How does a small helical protein grip a site where greasy side chains sit among exposed backbone groups and charges? Hydrophobic surface gains from burial, but polar groups need new partners when they lose their water. That is the problem posed by the C-terminal region of this target, a DUF2384 domain-containing protein from Hyphomicrobiales.

Target sequence: MSNLARKQTADNLRGRAGILAEAEAAALSGSALRLAPSRVKAALAPHFDANEIESVVAPHRTLQRRVARGEALTEDESDRAVRLARIADHAERVFGDSDKAGRWLRKPVPALHGRTPVELLQTETGARKVEDELIRIDHGIFG

Starting minibinder: LREAVERIVEEVSRRTEGLPLAKQIAIWREVAEALLRRIKRRFGREAAREIALYLKDRYGQSKRMRREYRELLRSLR

In silico complex, binder last:
């Protein structure tokens, strides 16, 4: 593995974990969380494509504008990015495989009334349903 | 035999819907263990193994459950 590929892998592994740690620290200190759009895209890329990120975090034109201007995401946009990161982290732990986790996030799930997990991640209530389903899957609950 | 298992799964699912998740987990673990034990006792090891394979295919998606079903299937050889 080249030095460049090793550095990129290390950055990717740190990116999602770093965002989650930063969000926890901000919440516990009462500080605002405002993430750089490029950090969010890199951290979420293993499990979400650009369209999926844009459907949850911020519209395409908004993300393009923030990147072009070097602007951070708003607090609300950053919270939605953290939501995606948390769910991806959880799914990866449940399935033990990044590809399986990614496929599950995009397929209709009967227990979620035929919706895809990504569709439900647009709201906190939907995200809680997705997280509950991951817990049920992890414990082999029938139904 | 699969149809009977499916009806039991549907009934327990209906009765546990809305319960706290920890309670759902506890009930379903107990149901699964009791079901496979009863099938093995009444219909033999091979029938229990067939049902375990069926359940693994539908409900053994997680890393944890794949491991648990592997151990179960080994015990039903």
């Amino acid at each position: 593995m080249s030095n460049l590929a090793r550095k990129q892998t290390a950055d990717n592994l740190r990116g999602r974990a770093g965002i989650l740690a930063e969000a926890e620290a901000a919440a516990l200190s009462g500080s605002a969380l405002r993430l750089a759009p490029s950090r969010v895209k890199a951290a979420l890329a293993p499990h979400f494509d650009a369209n999926e990120i844009e459907s949850v975090v911020a519209p395409h034109r908004t993300l393009q504008r923030r990147v072009a201007r070097g602007e951070a995401l708003t607090e609300d946009e950053s919270d939605r990015a953290v939501r995606l990161a948390r769910i991806a982290d959880h799914a990866e732990r449940v399935f033990g495989d990044s590809d399986k986790a990614g496929r599950w996030l995009r397929k209709p799930v009967p227990a979620l009334h035929g919706r895809t997990p990504v569709e439900l991640l647009q709201t906190e209530t939907g995200a809680r349903k997705v997280e509950d389903e991951l817990i049920r899957i992890d414990h082999g609950i029938f139904g | 035999l699969r149809e009977a298992v499916e009806r039991i799964v549907e009934e327990v699912s209906r009765r546990t819907e809305g319960l706290p998740l920890a309670k759902q987990i506890a009930i379903w673990r107990e149901v699964a263990e009791a079901l496979l034990r009863r099938i093995k006792r009444r219909f033999g090891r091979e029938a229990a193994r067939e049902i375990a394979l069926y359940l693994k295919d539908r409900y053994g998606q997680s890393k944890r459950m794949r491991r648990e079903y592997r151990e179960l299937l080994r015990s039903l050889r």

Every structure and every effect on binding described here comes from computation, not experiment. Each mutant is compared with the template, the best design so far. Mutations are always in the 77-residue binder, and all higher-numbered residues belong to the target.

Does p.Gln24Ile + p.Tyr69Phe favour or disfavour binding? Gln24 grazes target Arg136 and Ile141, and Tyr69 grazes Phe142. The pair is predicted to disfavour it strongly. No reliable binding mode emerges, which such light contacts do not explain.

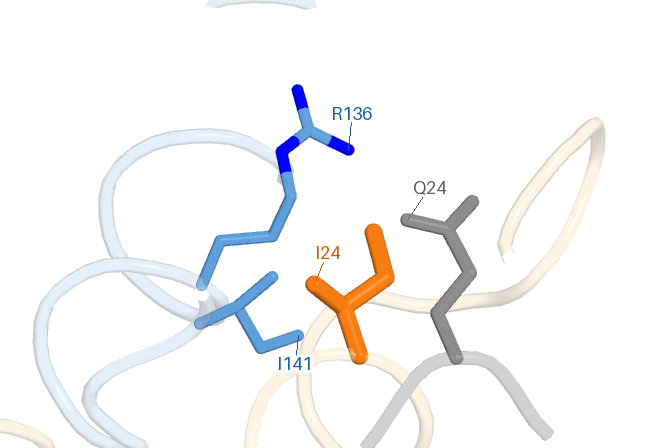
p.Gln24Ile is overlaid on the template pose near Arg136 and Ile141, with the old side chain grey, the new one orange and target residues blue. Throughout, dashed lines are the polar contacts of just the one model drawn; the discussion ignores those that don't recur across predictions.

Does p.Tyr59Trp + p.Arg64His improve binding, or is it a liability? Tyr59 rests on target Phe142, while Arg64 forms a salt bridge with Asp138 and a hydrogen bond to its backbone. It is a severe predicted liability. The mutant finds no convincing placement, perhaps because histidine lacks arginine's reach and charge, or because tryptophan is too bulky.

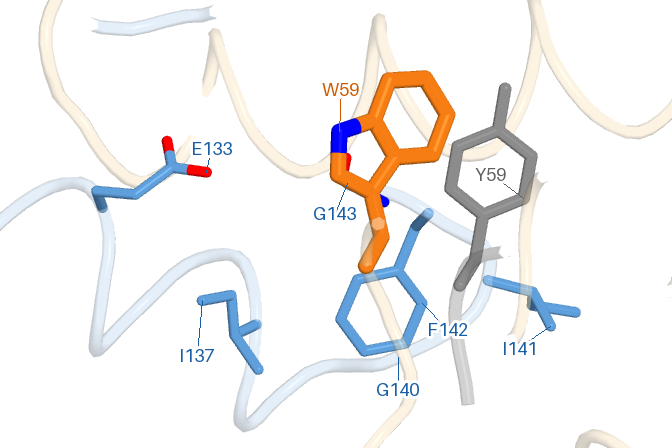
p.Tyr59Trp is shown with target Ile141, Phe142 and Gly143.

Should I expect p.Tyr59Ser + p.Arg66Trp to leave binding intact, or change it? Tyr59 lies against target Phe142, and Arg66 hydrogen-bonds to the Phe95 backbone, close to the like-charged Lys100. Expect a large change for the worse. The complex becomes uncertain; losing an aromatic contact and a hydrogen bond probably outweighs any relief of repulsion.

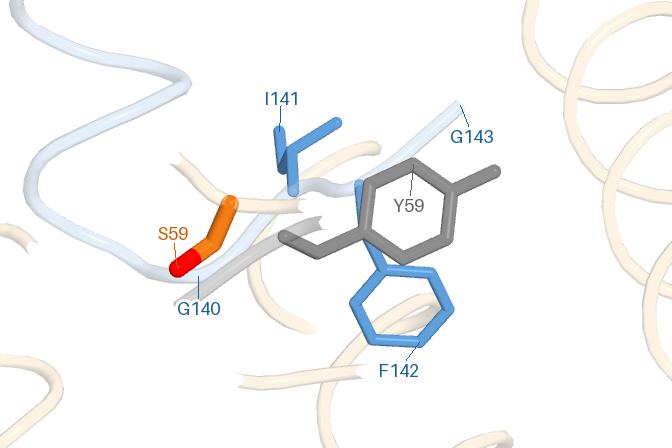
p.Tyr59Ser is shown with target Gly140 through Gly143.

Is p.Ile25Glu favourable or unfavourable, given that Ile25 leans on target His139? It is predicted to disfavour binding. No dependable arrangement is found, plausibly because a carboxylate is costly to bury where a hydrocarbon sat.

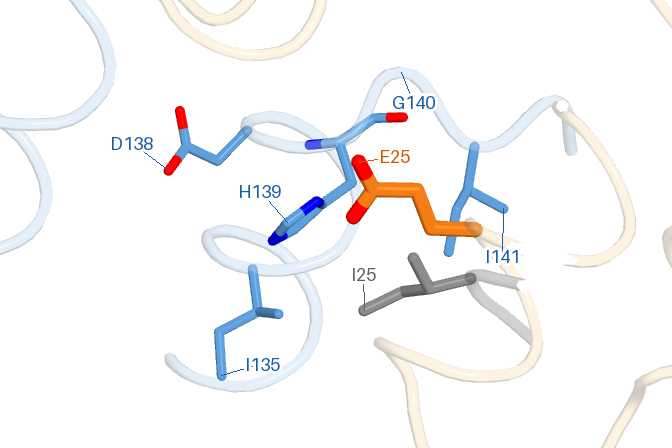
p.Ile25Glu is overlaid on the template pose near target His139 and Ile141.

Does p.Ser62Leu help or hinder? Ser62, in a binder loop, nestles among target Val94, Ile137 and Asp138, hydrogen-bonding to the backbone of the last two. It greatly hinders predicted binding. The binder has no clear seat, probably because leucine needs more room and has no hydroxyl to offer.

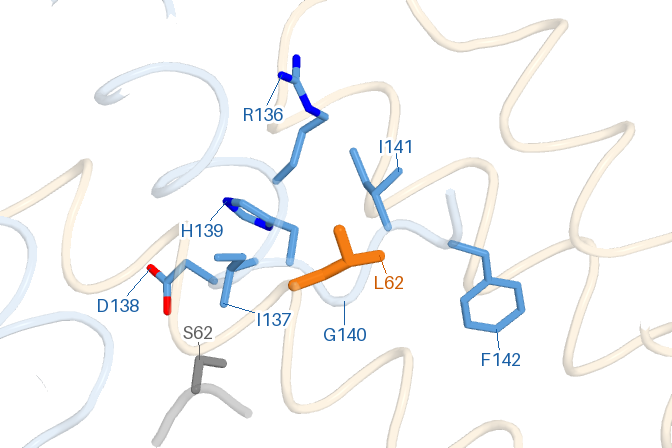
p.Ser62Leu is overlaid on the template pose near target Ile137 and Asp138.

Should p.Ile8Val + p.Val9Ile change binding? In the first helix, Ile8 has no lasting target contact and Val9 touches Phe142. Expect binding to stay about the same, so the template stands. Ile9 still meets Phe142, suggesting room for an extra carbon but little reward.

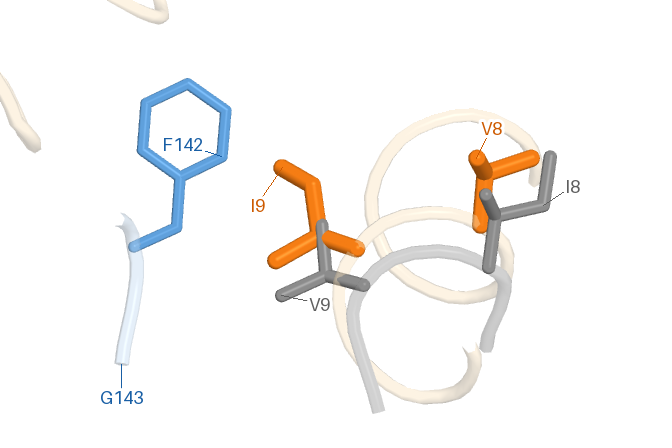
p.Ile8Val + p.Val9Ile is shown with target Phe142 and Gly143.

Which way does p.Gln24Glu + p.Gln61Pro + p.Arg64Glu push binding? Gln24 brushes target Arg136 and Ile141, Gln61 brushes Phe95 and Ile137, and Arg64 pairs with Asp138. The prediction is strongly unfavourable. With no trustworthy complex to inspect, repulsion between Glu64 and Asp138 is one suspect, and a loop constrained by proline is another.

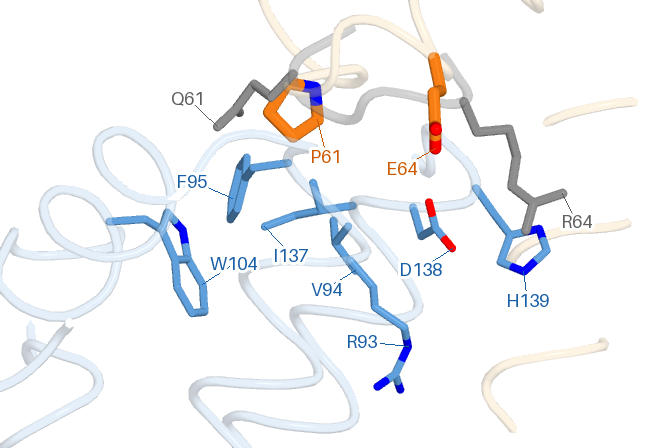
p.Gln61Pro + p.Arg64Glu is overlaid on the template pose near target Phe95, Ile137 and Asp138.

Is p.Gln61Gly + p.Arg64Glu an improvement or a liability? Gln61 skims target Phe95 and Ile137, and Arg64 holds Asp138. It is a major liability in the model. Again no binding mode is clear; the shared charge reversal is a likely cause, though it is not tested alone.

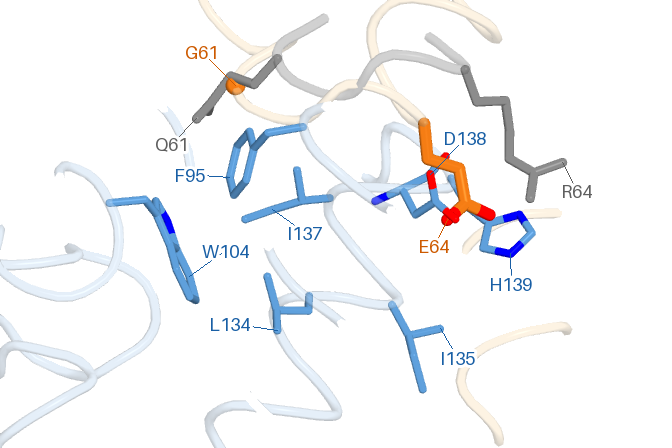
p.Gln61Gly + p.Arg64Glu is overlaid on the template pose near target Phe95, Ile137 and Asp138.

Will p.Gly60Ala + p.Gln61Leu + p.Tyr69Phe leave binding intact, or change it? Gly60 makes no stable contact, Gln61 grazes target Phe95 and Ile137, and Tyr69 grazes Phe142. Expect a change for the worse. Leu61 settles against Ile137, while Ala60 and Phe69 engage nothing steadily. The loop may need glycine's flexibility, but the contacts leave the cause open.

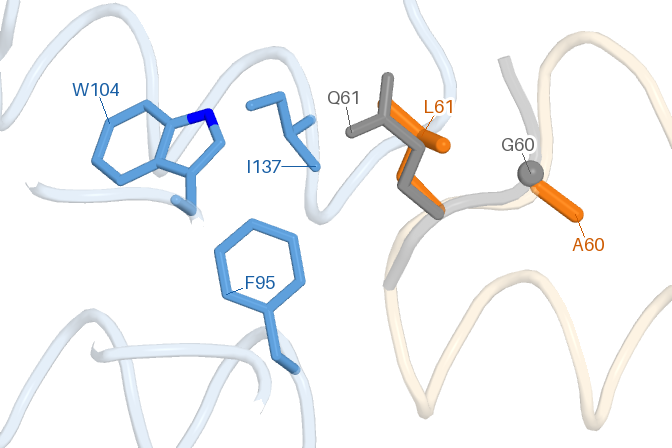
p.Gly60Ala + p.Gln61Leu is shown with target Phe95, Trp104 and Ile137.

Does p.Met65Arg favour or disfavour binding, given that Met65 covers target His139 and Gly140? It heavily disfavours modelled binding. No credible placement remains, suggesting that this spot suits a neutral side chain better than a charged one.

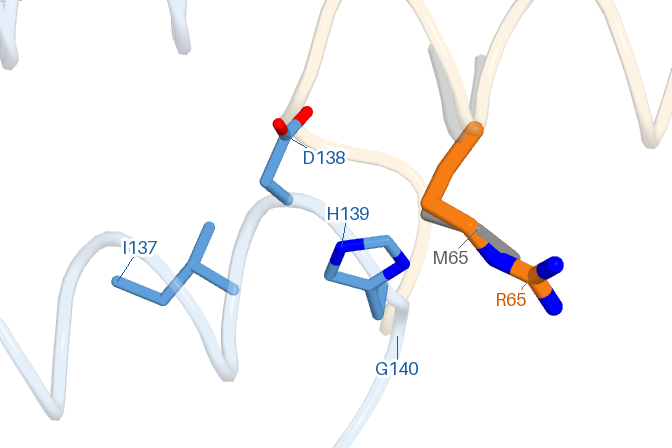
p.Met65Arg is shown with target His139 and Gly140.

Is p.Gln24His + p.Arg29Ile + p.Arg66Val an asset or a liability? Gln24 skims target Arg136 and Ile141, Arg29 has no regular target partner, and Arg66 bonds to the Phe95 backbone. It is a serious predicted liability. The complex is unresolved; valine's side chain cannot donate a hydrogen bond, though any of the three mutations may contribute.

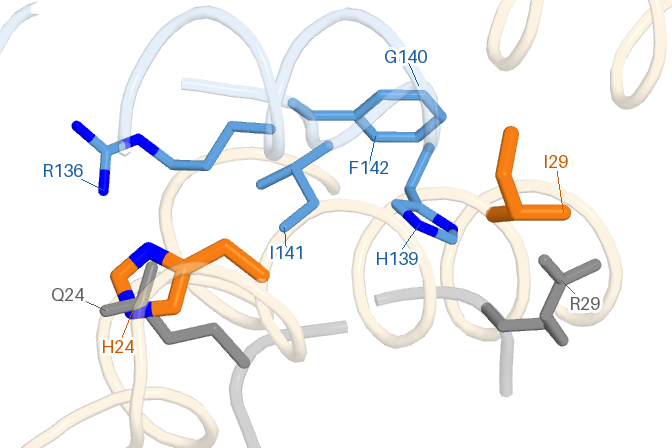
p.Gln24His + p.Arg29Ile is overlaid on the template pose near target Arg136 and Ile141.

Should I expect p.Leu21His + p.Gln61Asn + p.Arg64Leu to alter binding? Leu21 lies along target Asp132, Ile135 and Arg136, Gln61 brushes Phe95 and Ile137, and Arg64 pairs with Asp138. Expect it to become much worse. The binder's position is uncertain, plausibly because a hydrophobic contact turns polar while the salt bridge loses its cation.

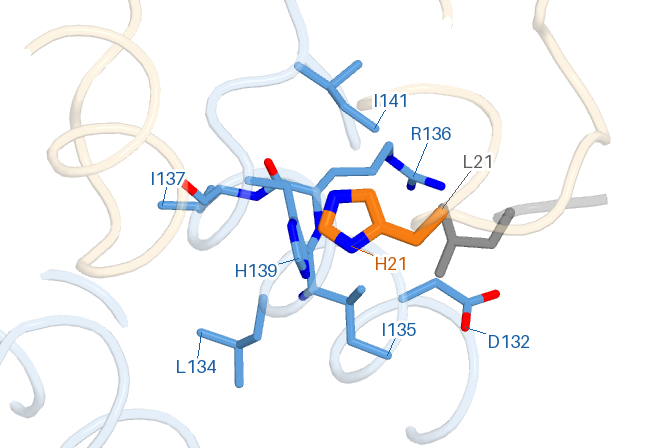
p.Leu21His is overlaid on the template pose near target Asp132, Ile135 and Arg136.

Does p.Leu21Glu + p.Ser62Asp + p.Arg64Tyr work for or against binding? Leu21 touches target Asp132, Ile135 and Arg136, while Ser62 and Arg64 both grip Asp138. It works strongly against it in the prediction. No reliable complex forms, perhaps because two acids arrive and a base leaves near the target's aspartates.

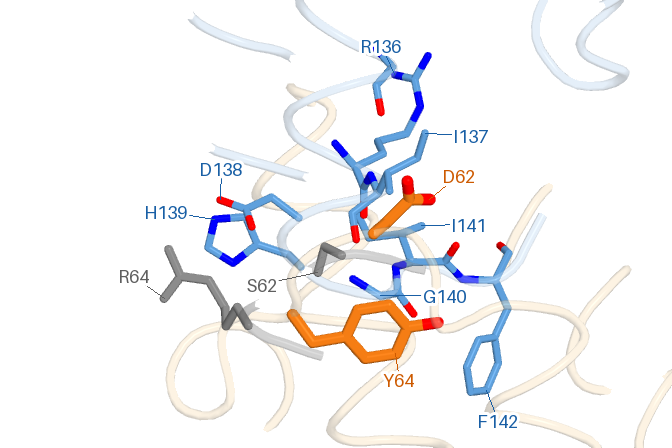
p.Ser62Asp + p.Arg64Tyr is overlaid on the template pose near target Ile137 and Asp138.

Does p.Ala32Arg improve binding, or is it a liability? Ala32, in the second helix, touches target Phe142. It improves predicted binding, and this mutant becomes the template. Arg32 hydrogen-bonds to the backbones of His139 and Gly140, although Arg64 loses its bond to the Asp138 backbone. Arginine's long side chain probably satisfies carbonyls that alanine leaves unpaired.

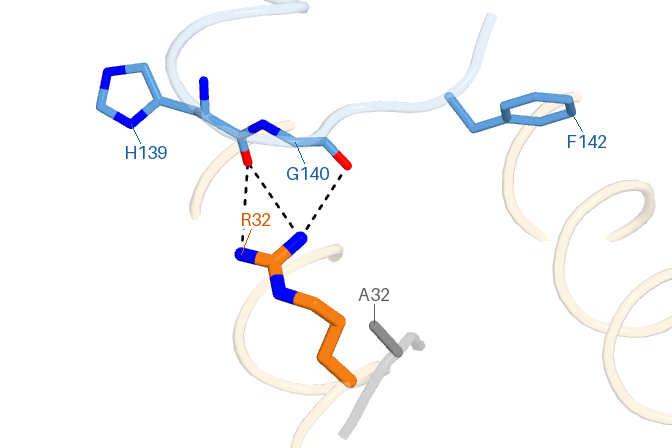
p.Ala32Arg is shown with target His139, Gly140 and Phe142.

Will p.Gln24Glu change binding, given that Gln24 only brushes target Arg136 and Ile141? Expect it to stay roughly intact, and the template is kept. Glu24 gains a salt bridge with Arg136 and rests on Ile141, but the cost of dehydrating the charges may cancel the benefit.

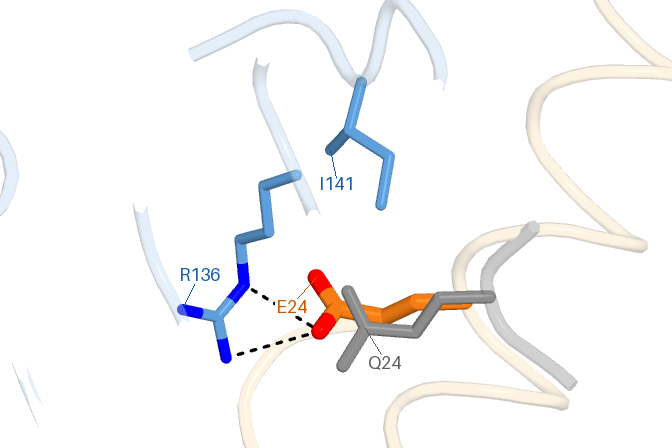
p.Gln24Glu is shown with target Arg136 and Ile141.

Does p.Gln24Phe, at the same light contact with target Arg136 and Ile141, favour or disfavour binding? It sharply disfavours computed binding. Phe24 presses on both residues, and Met65 now touches Asp138. Ser62 gains a hydrogen bond to Asp138 but loses the one to the Ile137 backbone, so the ring may nudge the binder out of its better fit.

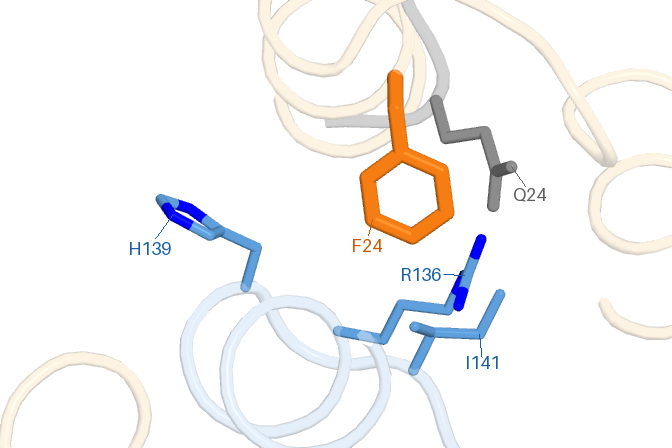
p.Gln24Phe is shown with target Arg136, His139 and Ile141.

Does p.Leu21Ile + p.Glu68Trp help or hurt? Leu21 meets target Asp132, Ile135 and Arg136, while Glu68 has no lasting contact. It helps predicted binding, and both mutations join the template. Ile21 keeps only Asp132 and Ile135, and Trp68 finds no steady partner, so the contacts do not explain the gain.

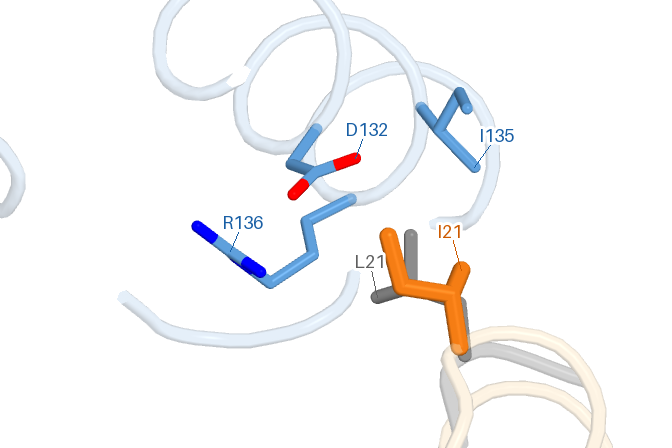
p.Leu21Ile is shown with target Asp132, Ile135 and Arg136.

Should I expect p.Ile39Val + p.Gln61Met + p.Tyr69Phe to leave binding intact, or change it? Gln61 grazes target Phe95 and Ile137; Ile39 and Tyr69 make no stable contact in this template. Expect a change for the better, and all three are carried forward. Met61 lies against Phe95 and Ile137, Phe69 skims Phe142, and Val39 stays off the interface. Ile21 trades Asp132 for Ile141, while Arg32 meets Phe142 and regains a bond to the His139 backbone. Flexible, nonpolar methionine plausibly suits its patch, but the credit cannot be divided.

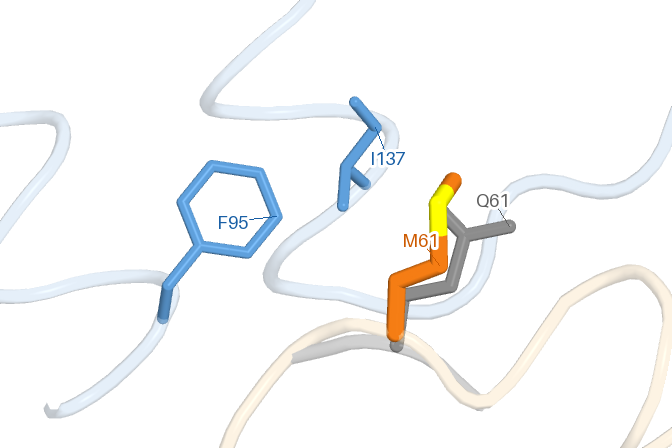
p.Gln61Met is shown with target Phe95 and Ile137.

Does p.Arg32Met + p.Tyr59Ile + p.Ser62Thr favour or disfavour binding? Arg32 and Tyr59 both touch target Phe142, and all three residues bond to the target backbone: Arg32 at His139 and Gly140, Tyr59 at Gly143, and Ser62 at Ile137 and Asp138. It is predicted to disfavour binding greatly. No convincing complex remains, possibly because two side chains lose their hydrogen-bonding groups while threonine crowds the loop.

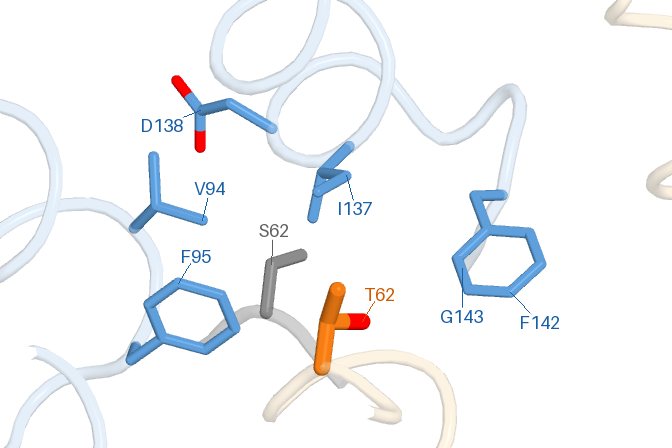
p.Ser62Thr is shown with target Val94, Ile137 and Asp138.

Which design comes out best? It carries p.Leu21Ile + p.Ala32Arg + p.Ile39Val + p.Gln61Met + p.Glu68Trp + p.Tyr69Phe. Its interface is modelled with confidence, and its predicted binding is far better than at the start.

Final sequence: LREAVERIVEEVSRRTEGLPIAKQIAIWREVREALLRRVKRRFGREAAREIALYLKDRYGMSKRMRRWFRELLRSLR

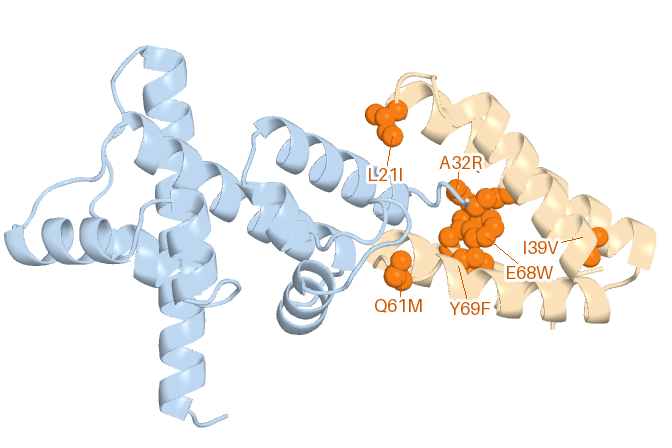
The final complex shows the target in pale blue and the binder in pale orange, with side chains that differ from the start as orange spheres.

What does this target want from a binder? The predictions favour a nonpolar cradle around target Phe142, built from binder Val9, Trp28, Leu55 and Tyr59. They also favour hydrophobic side chains at binder positions 21 and 25 against Ile135, His139 and Ile141, with Met61 on Phe95 and Ile137 and Met65 over His139 and Gly140. The polar contacts go mostly to the target backbone, from Arg32, Tyr59, a small Ser62, the Lys63 main chain and Arg66, while Arg64 meets both the backbone and the charge of Asp138.

The predictions argue against an acid at binder position 25, leucine's bulk at 62, arginine at 65 and phenylalanine at 24. They also favour keeping Tyr59, Arg64 and Arg66, although these are only ever replaced alongside other mutations.